# Design review: a minibinder against a ClbS/DfsB family protein

The target is a bacterial ClbS/DfsB family four-helix bundle protein.

Target sequence: MARATNKEELTEASSVGFQLLLAEIEAIPAAHRGAEFQFEGRDRTIRDVVCHLYEWHKLMLGWYDIGMRGDKPDIPAAGFTWRTTPDLNRELWADHQGTSLEAALELLAQSHQEVHALILRHTDEELFTRKLYAWTGTTSLGAYLVSCTSSHYDWGRKKIKKLSRSGFASAGPIV

Starting binder sequence: SVEEAKELLKDLKKEVKKYKGKEAKKAIKRIDEADKKVGDDPNALNSVGPAIMEVYDFLDDQDQ

This is the structural model for those sequences.
């Protein structure tokens, strides 16, 4: 899916992208949804992928809250820079090793609604005029929203599809 | 800083170039687009945030 460049495209891409992600998960038989991917990566289960998407929604919502008030958010997070993003992602992953897939999906559904509401709240100009807000630098609010919605959902869907195609290594914890 | 943003993009591009295929080309495109937009901005690292998010997810998928 091409990156959205206006409000109408982003609204649709966010909604359709989320629906396609959920459909990919639902297509996997319930007994297999706890399976691990056959590689040594960070995100080895469906729960890991869902929690990753959820946590980046939370980060985005936090940046937005602080930045739109005119303050300077800690991006990507307090104690991290963009260069140390792999360390941040590992910590976010570690925080959810006790989170069930069902709980993760509920969290993601809630955070999706919150992030999607930001798209709806703003005009096309507010979303895609570059340099409009200091906290987004020379890019736009919409560029950040694309990356944490449609682009991220597409990444998650493709990763889960890859799990489905390569078969299942084990029946991991299933909630 | 501009210098930090440009150096990070350069380092990430070097890593992405180790891989082939459609997703690697897309990641390179994200990096090149972000590099053009860095500018003379005190928030230059925030200018590249959308690209960095996507590129690190690509690289993590390659860790096998």
């Amino acid at each position: 899916m091409a990156r959205a460049t206006n409000k109408e495209e982003l609204t649709e891409a966010s909604s359709v992208g989320f629906q396609l992600l959920l459909a990919e998960i639902e297509a996997i038989p319930a007994a297999h949804r706890g399976a691990e991917f056959q590689f040594e990566g960070r995100d080895r289960t469906i729960r890991d992928v869902v929690c990753h998407l959820y946590e980046w929604h939370k980060l985005m919502l936090g940046w937005y809250d602080i930045g739109m008030r005119g303050d300077k958010p800690d991006i990507p997070a307090a104690g991290f820079t963009w260069r140390t993003t792999p360390d941040l992602n590992r910590e976010l992953w570690a925080d959810h090793q006790g989170t069930s897939l069902e709980a993760a999906l509920e969290l993601l559904a809630q955070s999706h609604q919150e992030v999607h509401a930001l798209i709806l709240r703003h005009t096309d100009e507010e979303l895609f005029t570059r340099k409009l807000y200091a906290w987004t630098g020379t890019t736009s609010l919409g560029a950040y929203l694309v990356s944490c919605t449609s682009s991220h959902y597409d990444w998650g869907r493709k990763k889960i599809k890859k799990l489905s195609r390569s078969g299942f290594a084990s029946a991991g914890p299933i909630v | 800083s501009v210098e930090e943003a440009k150096e990070l993009l350069k380092d990430l591009k070097k890593e992405v170039k180790k891989y082939k295929g459609k997703e690697a080309k897309k990641a390179i495109k994200r990096i090149d687009e972000a590099d053009k937009k860095v500018g003379d901005d005190p928030n230059a690292l925030n200018s590249v945030g959308p690209a960095i998010m996507e590129v690190y997810d690509f690289l993590d998928d390659q860790d096998q």

All structures and outcomes here are computed rather than measured, with each mutation's effect judged from a model's assessment of the predicted interface.

## The third helix and its flanks

Round 1 mutates the binder's Gly49 to Tyr, Pro50 to Leu and Gln64 to Ile, and the design is predicted to bind far worse. In the third helix, Tyr49 reaches the target's Ile75, Pro76 and Trp82, but Leu50 lacks proline's contact with target Thr139 and its backbone hydrogen bond to Ser147. Terminal Ile64 hardly engages. Added bulk may disturb how the helix sits, though no single mutation can be blamed.

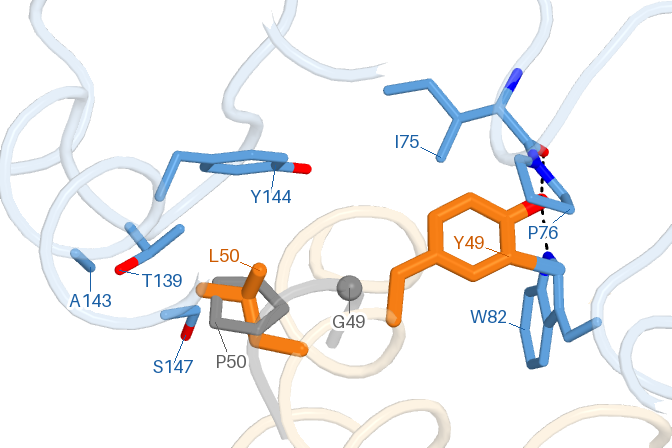
Pro50 to Leu and Gly49 to Tyr near target Ile75, Trp82, Tyr144 and Ser147, with old side chains gray, new ones orange and target residues blue. Only one of the repeated predictions is pictured each time, with dashes for its possible hydrogen bonds; a bond that most other predictions lack is treated as absent in the text.

Round 2 changes Asp11 to Glu in the binder's first helix, and computed binding holds steady. Either acid forms a salt bridge with target Arg83, so the pairing appears to tolerate an extra methylene.

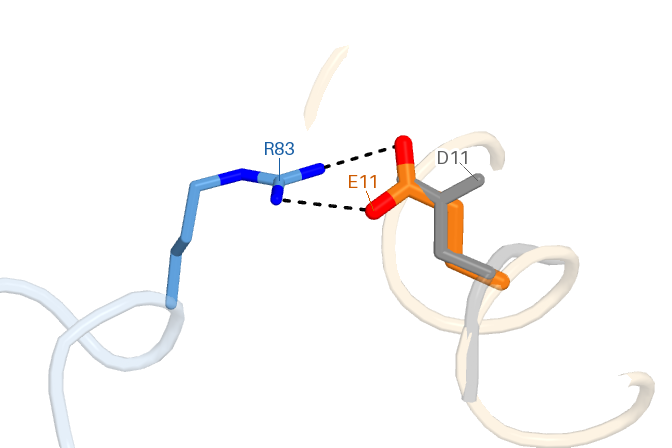
Asp11 to Glu beside target Arg83.

In round 3, Lys37 to Glu, Ser47 to Phe and Asp60 to Glu together bring computed binding down. Glu37 removes a positive charge near target Arg130, and Glu60 keeps the salt bridge to target Arg42 but not Lys159. Phe47 rests against target Thr136 and Gly137 and cannot make serine's hydrogen bonds to Thr138, a plausible cost that this round does not isolate.

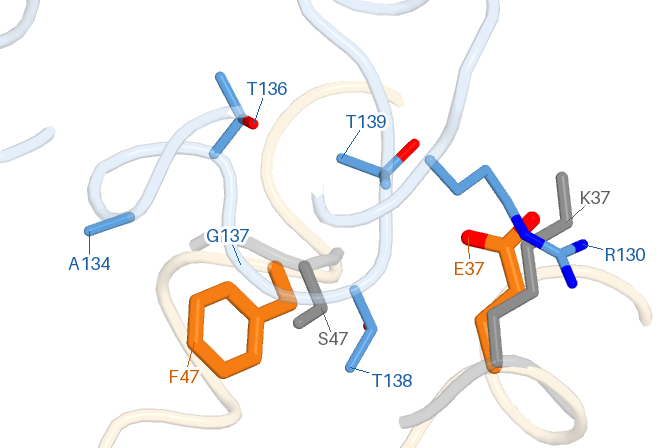
Ser47 to Phe and Lys37 to Glu with target Arg130, Thr136, Gly137 and Thr138.

Round 4, Gln64 to His, leaves predicted binding about the same. The binder's last residue only grazes the target around Glu40 in either form, and the starting sequence remains the best design so far.

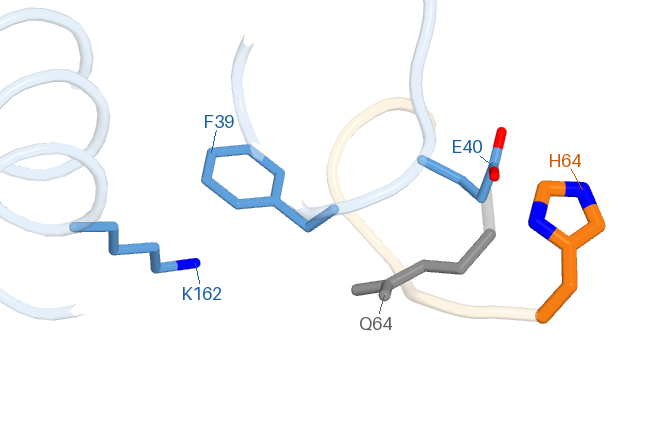
Gln64 to His near target Phe39, Glu40 and Lys162.

Round 5 shortens Glu54 to Asp in the third helix, and the binder is predicted to bind better. The salt bridge to target Arg3 survives, while the contacts with Ser151 drop away. Elsewhere, binder Leu45 settles against target Trp82, and binder Asp60 against target Trp155. The shorter acid may let the helix sit more snugly, and this mutation is carried forward.

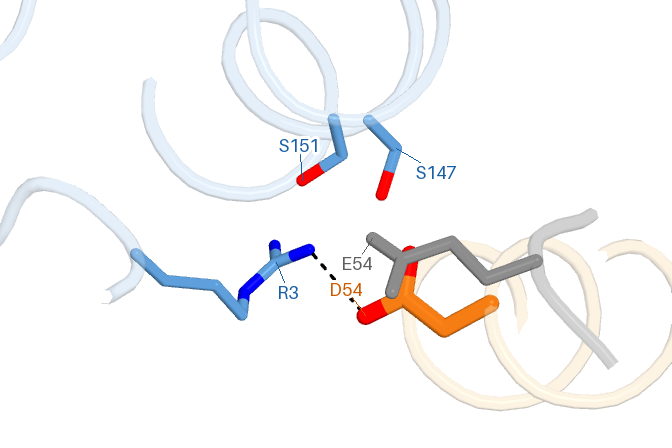
Glu54 to Asp with target Arg3, Ser147 and Ser151.

## The target's Thr138 loop and the binder's C-terminal end

With Ser47 to Asn in round 6, computed binding falls sharply from the best design so far. Serine hydrogen bonds to both the backbone and the side chain of target Thr138. Asparagine keeps the backbone bond and touches target Gly137, but loses the side-chain bond, suggesting that a small hydroxyl fits this loop better than an amide.

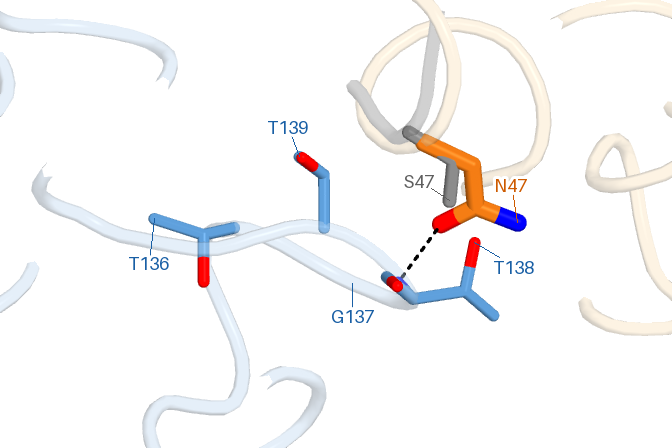
Ser47 to Asn against the target loop from Thr136 to Thr139.

Round 7 tries Gln64 to Arg, with no appreciable change in predicted binding. Glutamine, which now lies against target Phe39 and Lys162, gives way to a positive charge near target Lys159. Neither the lost packing nor the possible repulsion seems to matter much at the chain's end.

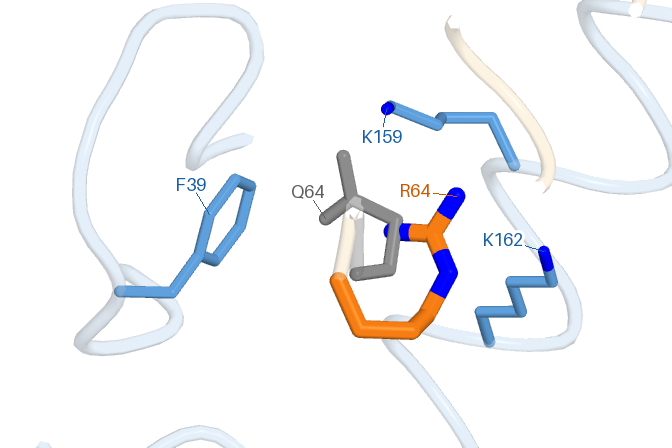
Gln64 to Arg near target Phe39, Lys159 and Lys162.

Round 8 mutates Ser47 to His, and the result is predicted to bind much worse. Histidine still hydrogen bonds to the side chain of target Thr138, but trades the bond to that residue's backbone for one to the backbone of Thr139. Binder Leu45 and Asp60 also lose their packing against the target's tryptophans. Polarity alone is apparently no substitute for serine's size and geometry.

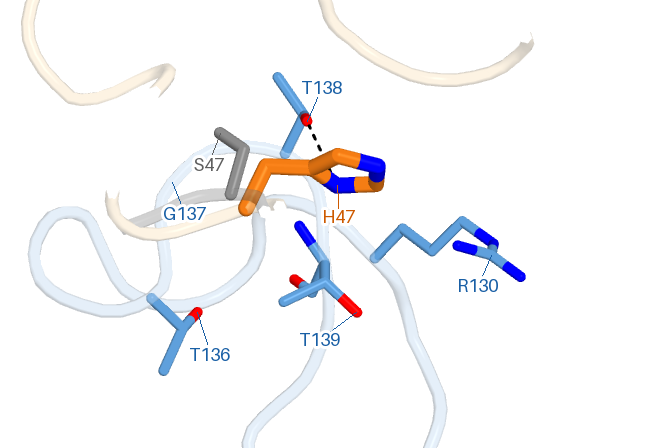
Ser47 to His with target Arg130, Gly137, Thr138 and Thr139.

Asp61 to Ser, in round 9, leaves computed binding level. This position at the end of the third helix loses its salt bridge to target Lys162 but retains a backbone hydrogen bond to it. The charge looks dispensable, although new contacts from binder Asp41 to target Gly137 and Thr138 could be compensating.

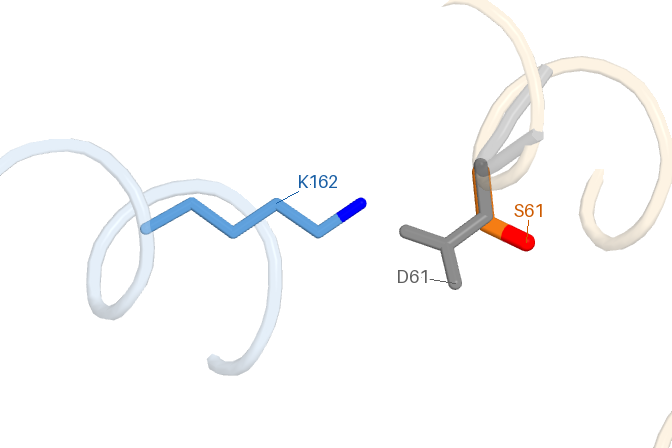
Asp61 to Ser beside target Lys162.

## Around the target's Trp82, Arg3 and Trp155

Round 10 combines Leu8 to Tyr, Arg30 to Leu and Asp61 to Gln, and is predicted to bind about as well as the best design so far. Tyr8 preserves the packing against target Trp82 and Arg83 and adds a hydrogen bond to the Trp82 backbone. Leu30 removes a like charge beside target Arg3, and Gln61 exchanges its salt bridge for contacts with target Trp155 and Lys158. These gains may be offset by losses at binder Leu45 and Tyr56.

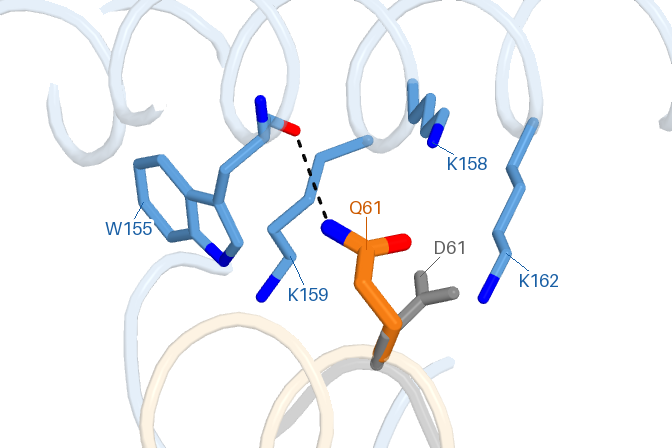
Asp61 to Gln among target Trp155, Lys158, Lys159 and Lys162.

Round 11 changes Arg30 to Glu in the second helix, and computed binding barely moves. A like-charge pairing with target Arg3 becomes a salt bridge. That looks favorable, so the contacts do not explain the flat result.

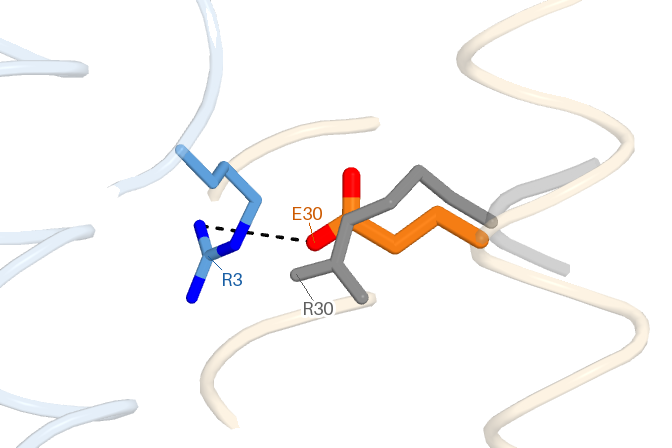
Arg30 to Glu beside target Arg3.

In round 12, Asn43 to Glu, Ile52 to Met and Asp54 to Ser make little net difference to predicted binding. Glu43 swaps a hydrogen bond to the backbone of target Ala134 for a salt bridge with Lys72, while Met52 lies against target Trp82 as isoleucine does. Ser54 gives up the salt bridge to target Arg3. Shortness may matter more than charge at position 54, or the mutations may cancel out.

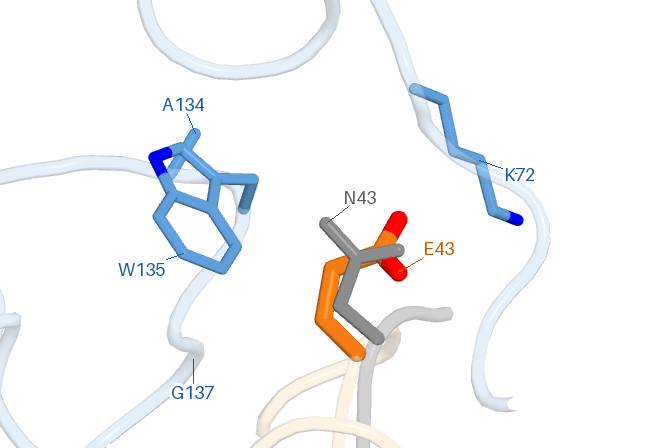
Asn43 to Glu with target Lys72, Ala134, Trp135 and Gly137.

Round 13 introduces Asn43 to Ser, Pro50 to Ile and Asp54 to Tyr, and computed binding goes down steeply. Ser43 loses the bond to target Ala134, Ile50 reaches target Trp63 and Trp82, and Tyr54 leaves target Arg3 for Trp155. The whole binder shifts, and its Leu45 and Asn46 lose hydrogen bonds to target Trp82 and Trp135, respectively. Bulk at positions 50 and 54 is a likely cause, but their effects cannot be separated.

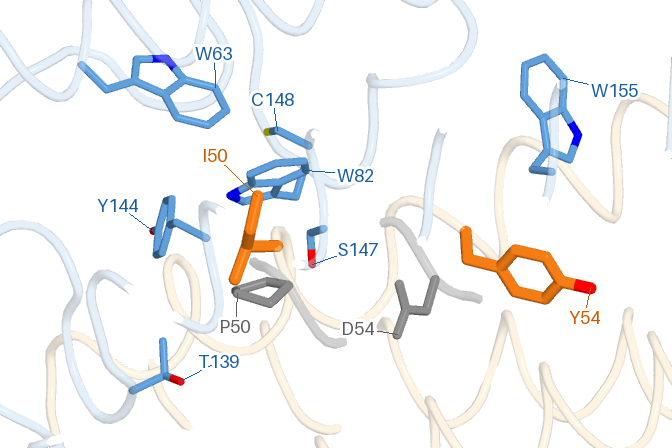
Pro50 to Ile and Asp54 to Tyr with target Trp63, Trp82, Tyr144, Ser147 and Trp155.

Round 14 makes Leu8 to Trp, Asp57 to Ser and Gln64 to Glu, giving a design predicted to bind far worse. Trp8 still meets target Trp82 and Arg83, Ser57 still meets target Trp155, and Glu64 only brushes target Phe39. Binder Lys37 loses its backbone bond to target Thr138, and binder Asn46 its contact with target Ile75. These modest changes do not clearly account for so large a drop.

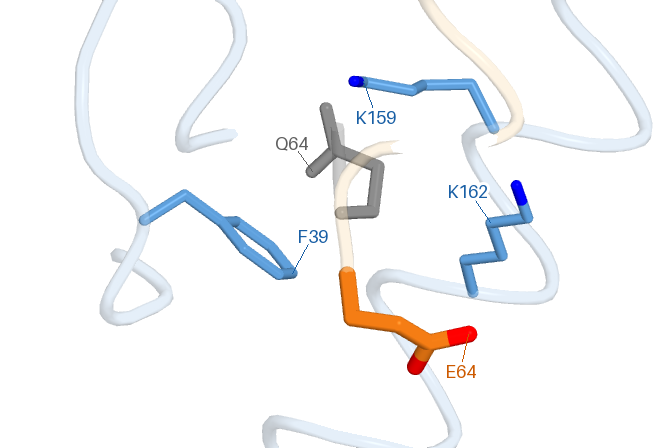
Gln64 to Glu near target Phe39, Lys159 and Lys162.

## The binder loop facing the target's Lys72 and Trp135

Round 15 mutates Lys37 to Ile, Pro42 to Lys and Asn43 to Tyr, and computed binding goes up. In the second helix, Ile37 removes the like charge near target Arg130, keeps the backbone bond to Thr138 and adds packing against Thr139. In the loop, Lys42 makes a backbone hydrogen bond to target Lys72, which proline scarcely reaches. Tyr43 replaces asparagine's hydrogen bond with packing across target Lys72, Ala134 and Trp135. Any of these could contribute, and all three join Asp54 in the best design so far.

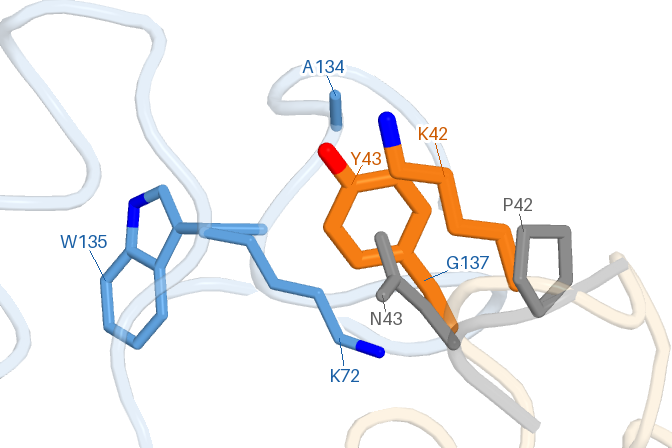
Asn43 to Tyr and Pro42 to Lys with target Lys72, Ala134, Trp135 and Gly137.

Round 16 changes Tyr43 to Val, and predicted binding stays much the same. Valine touches target Gly137 in place of tyrosine's broader patch, and binder Ile37, Lys42 and Asn46 each lose some packing. The aromatic ring therefore seems unnecessary for the previous round's gain, though Tyr43 is retained.

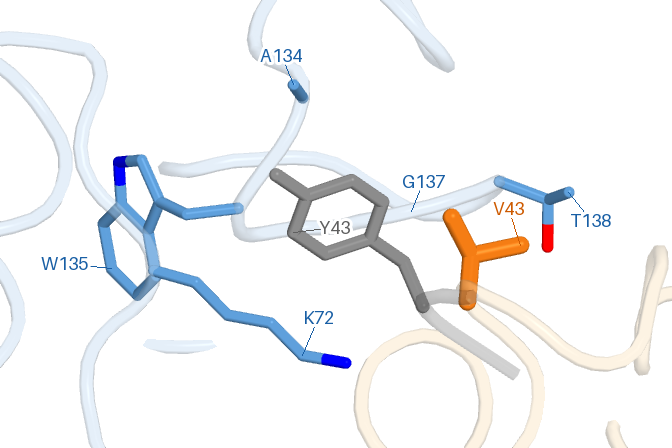
Tyr43 to Val with target Lys72, Ala134, Trp135, Gly137 and Thr138.

## The whole interface

The best design overall comes from round 15 and is predicted to bind better than the start. It carries Lys37 to Ile, Pro42 to Lys, Asn43 to Tyr and Glu54 to Asp.

Final binder sequence: SVEEAKELLKDLKKEVKKYKGKEAKKAIKRIDEADKIVGDDKYALNSVGPAIMDVYDFLDDQDQ

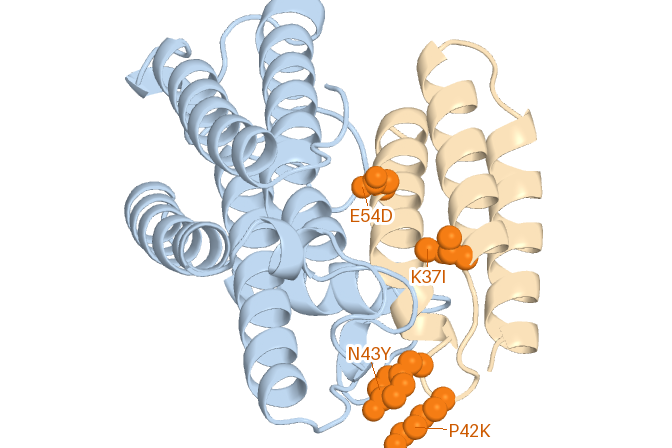
The final complex, with the target pale blue, the binder pale orange and side chains that differ from the start as orange spheres.

The predictions favor a binder whose third helix carries the interface with compact side chains at its center. The clearest preferences are serine at 47, hydrogen bonded to target Thr138, and a short residue at 54, where Asp outperforms Glu. Gly49 and Pro50 are worth keeping, although their replacements appear only in combinations, as does that of Asp57.

Around this center, the model places the binder's hydrophobic Leu45, Ile52 and Met53 against target Trp82, its Asn46 and Tyr56 in hydrogen bonds to the target's backbone, and its Asp60 between target Arg42 and Lys159. None is tested alone. The predictions also favor Ile37, Lys42 and Tyr43 as a group, with valine an acceptable alternative at 43.

Binder positions 11, 30, 61 and 64 accept the single mutations tried without predicted gain, even when a salt bridge is added. What the predictions disfavor is a larger residue at 47, even a polar one, and combinations that add bulk at 49, 50 and 54 or bring Trp8, Ser57 and Glu64 together.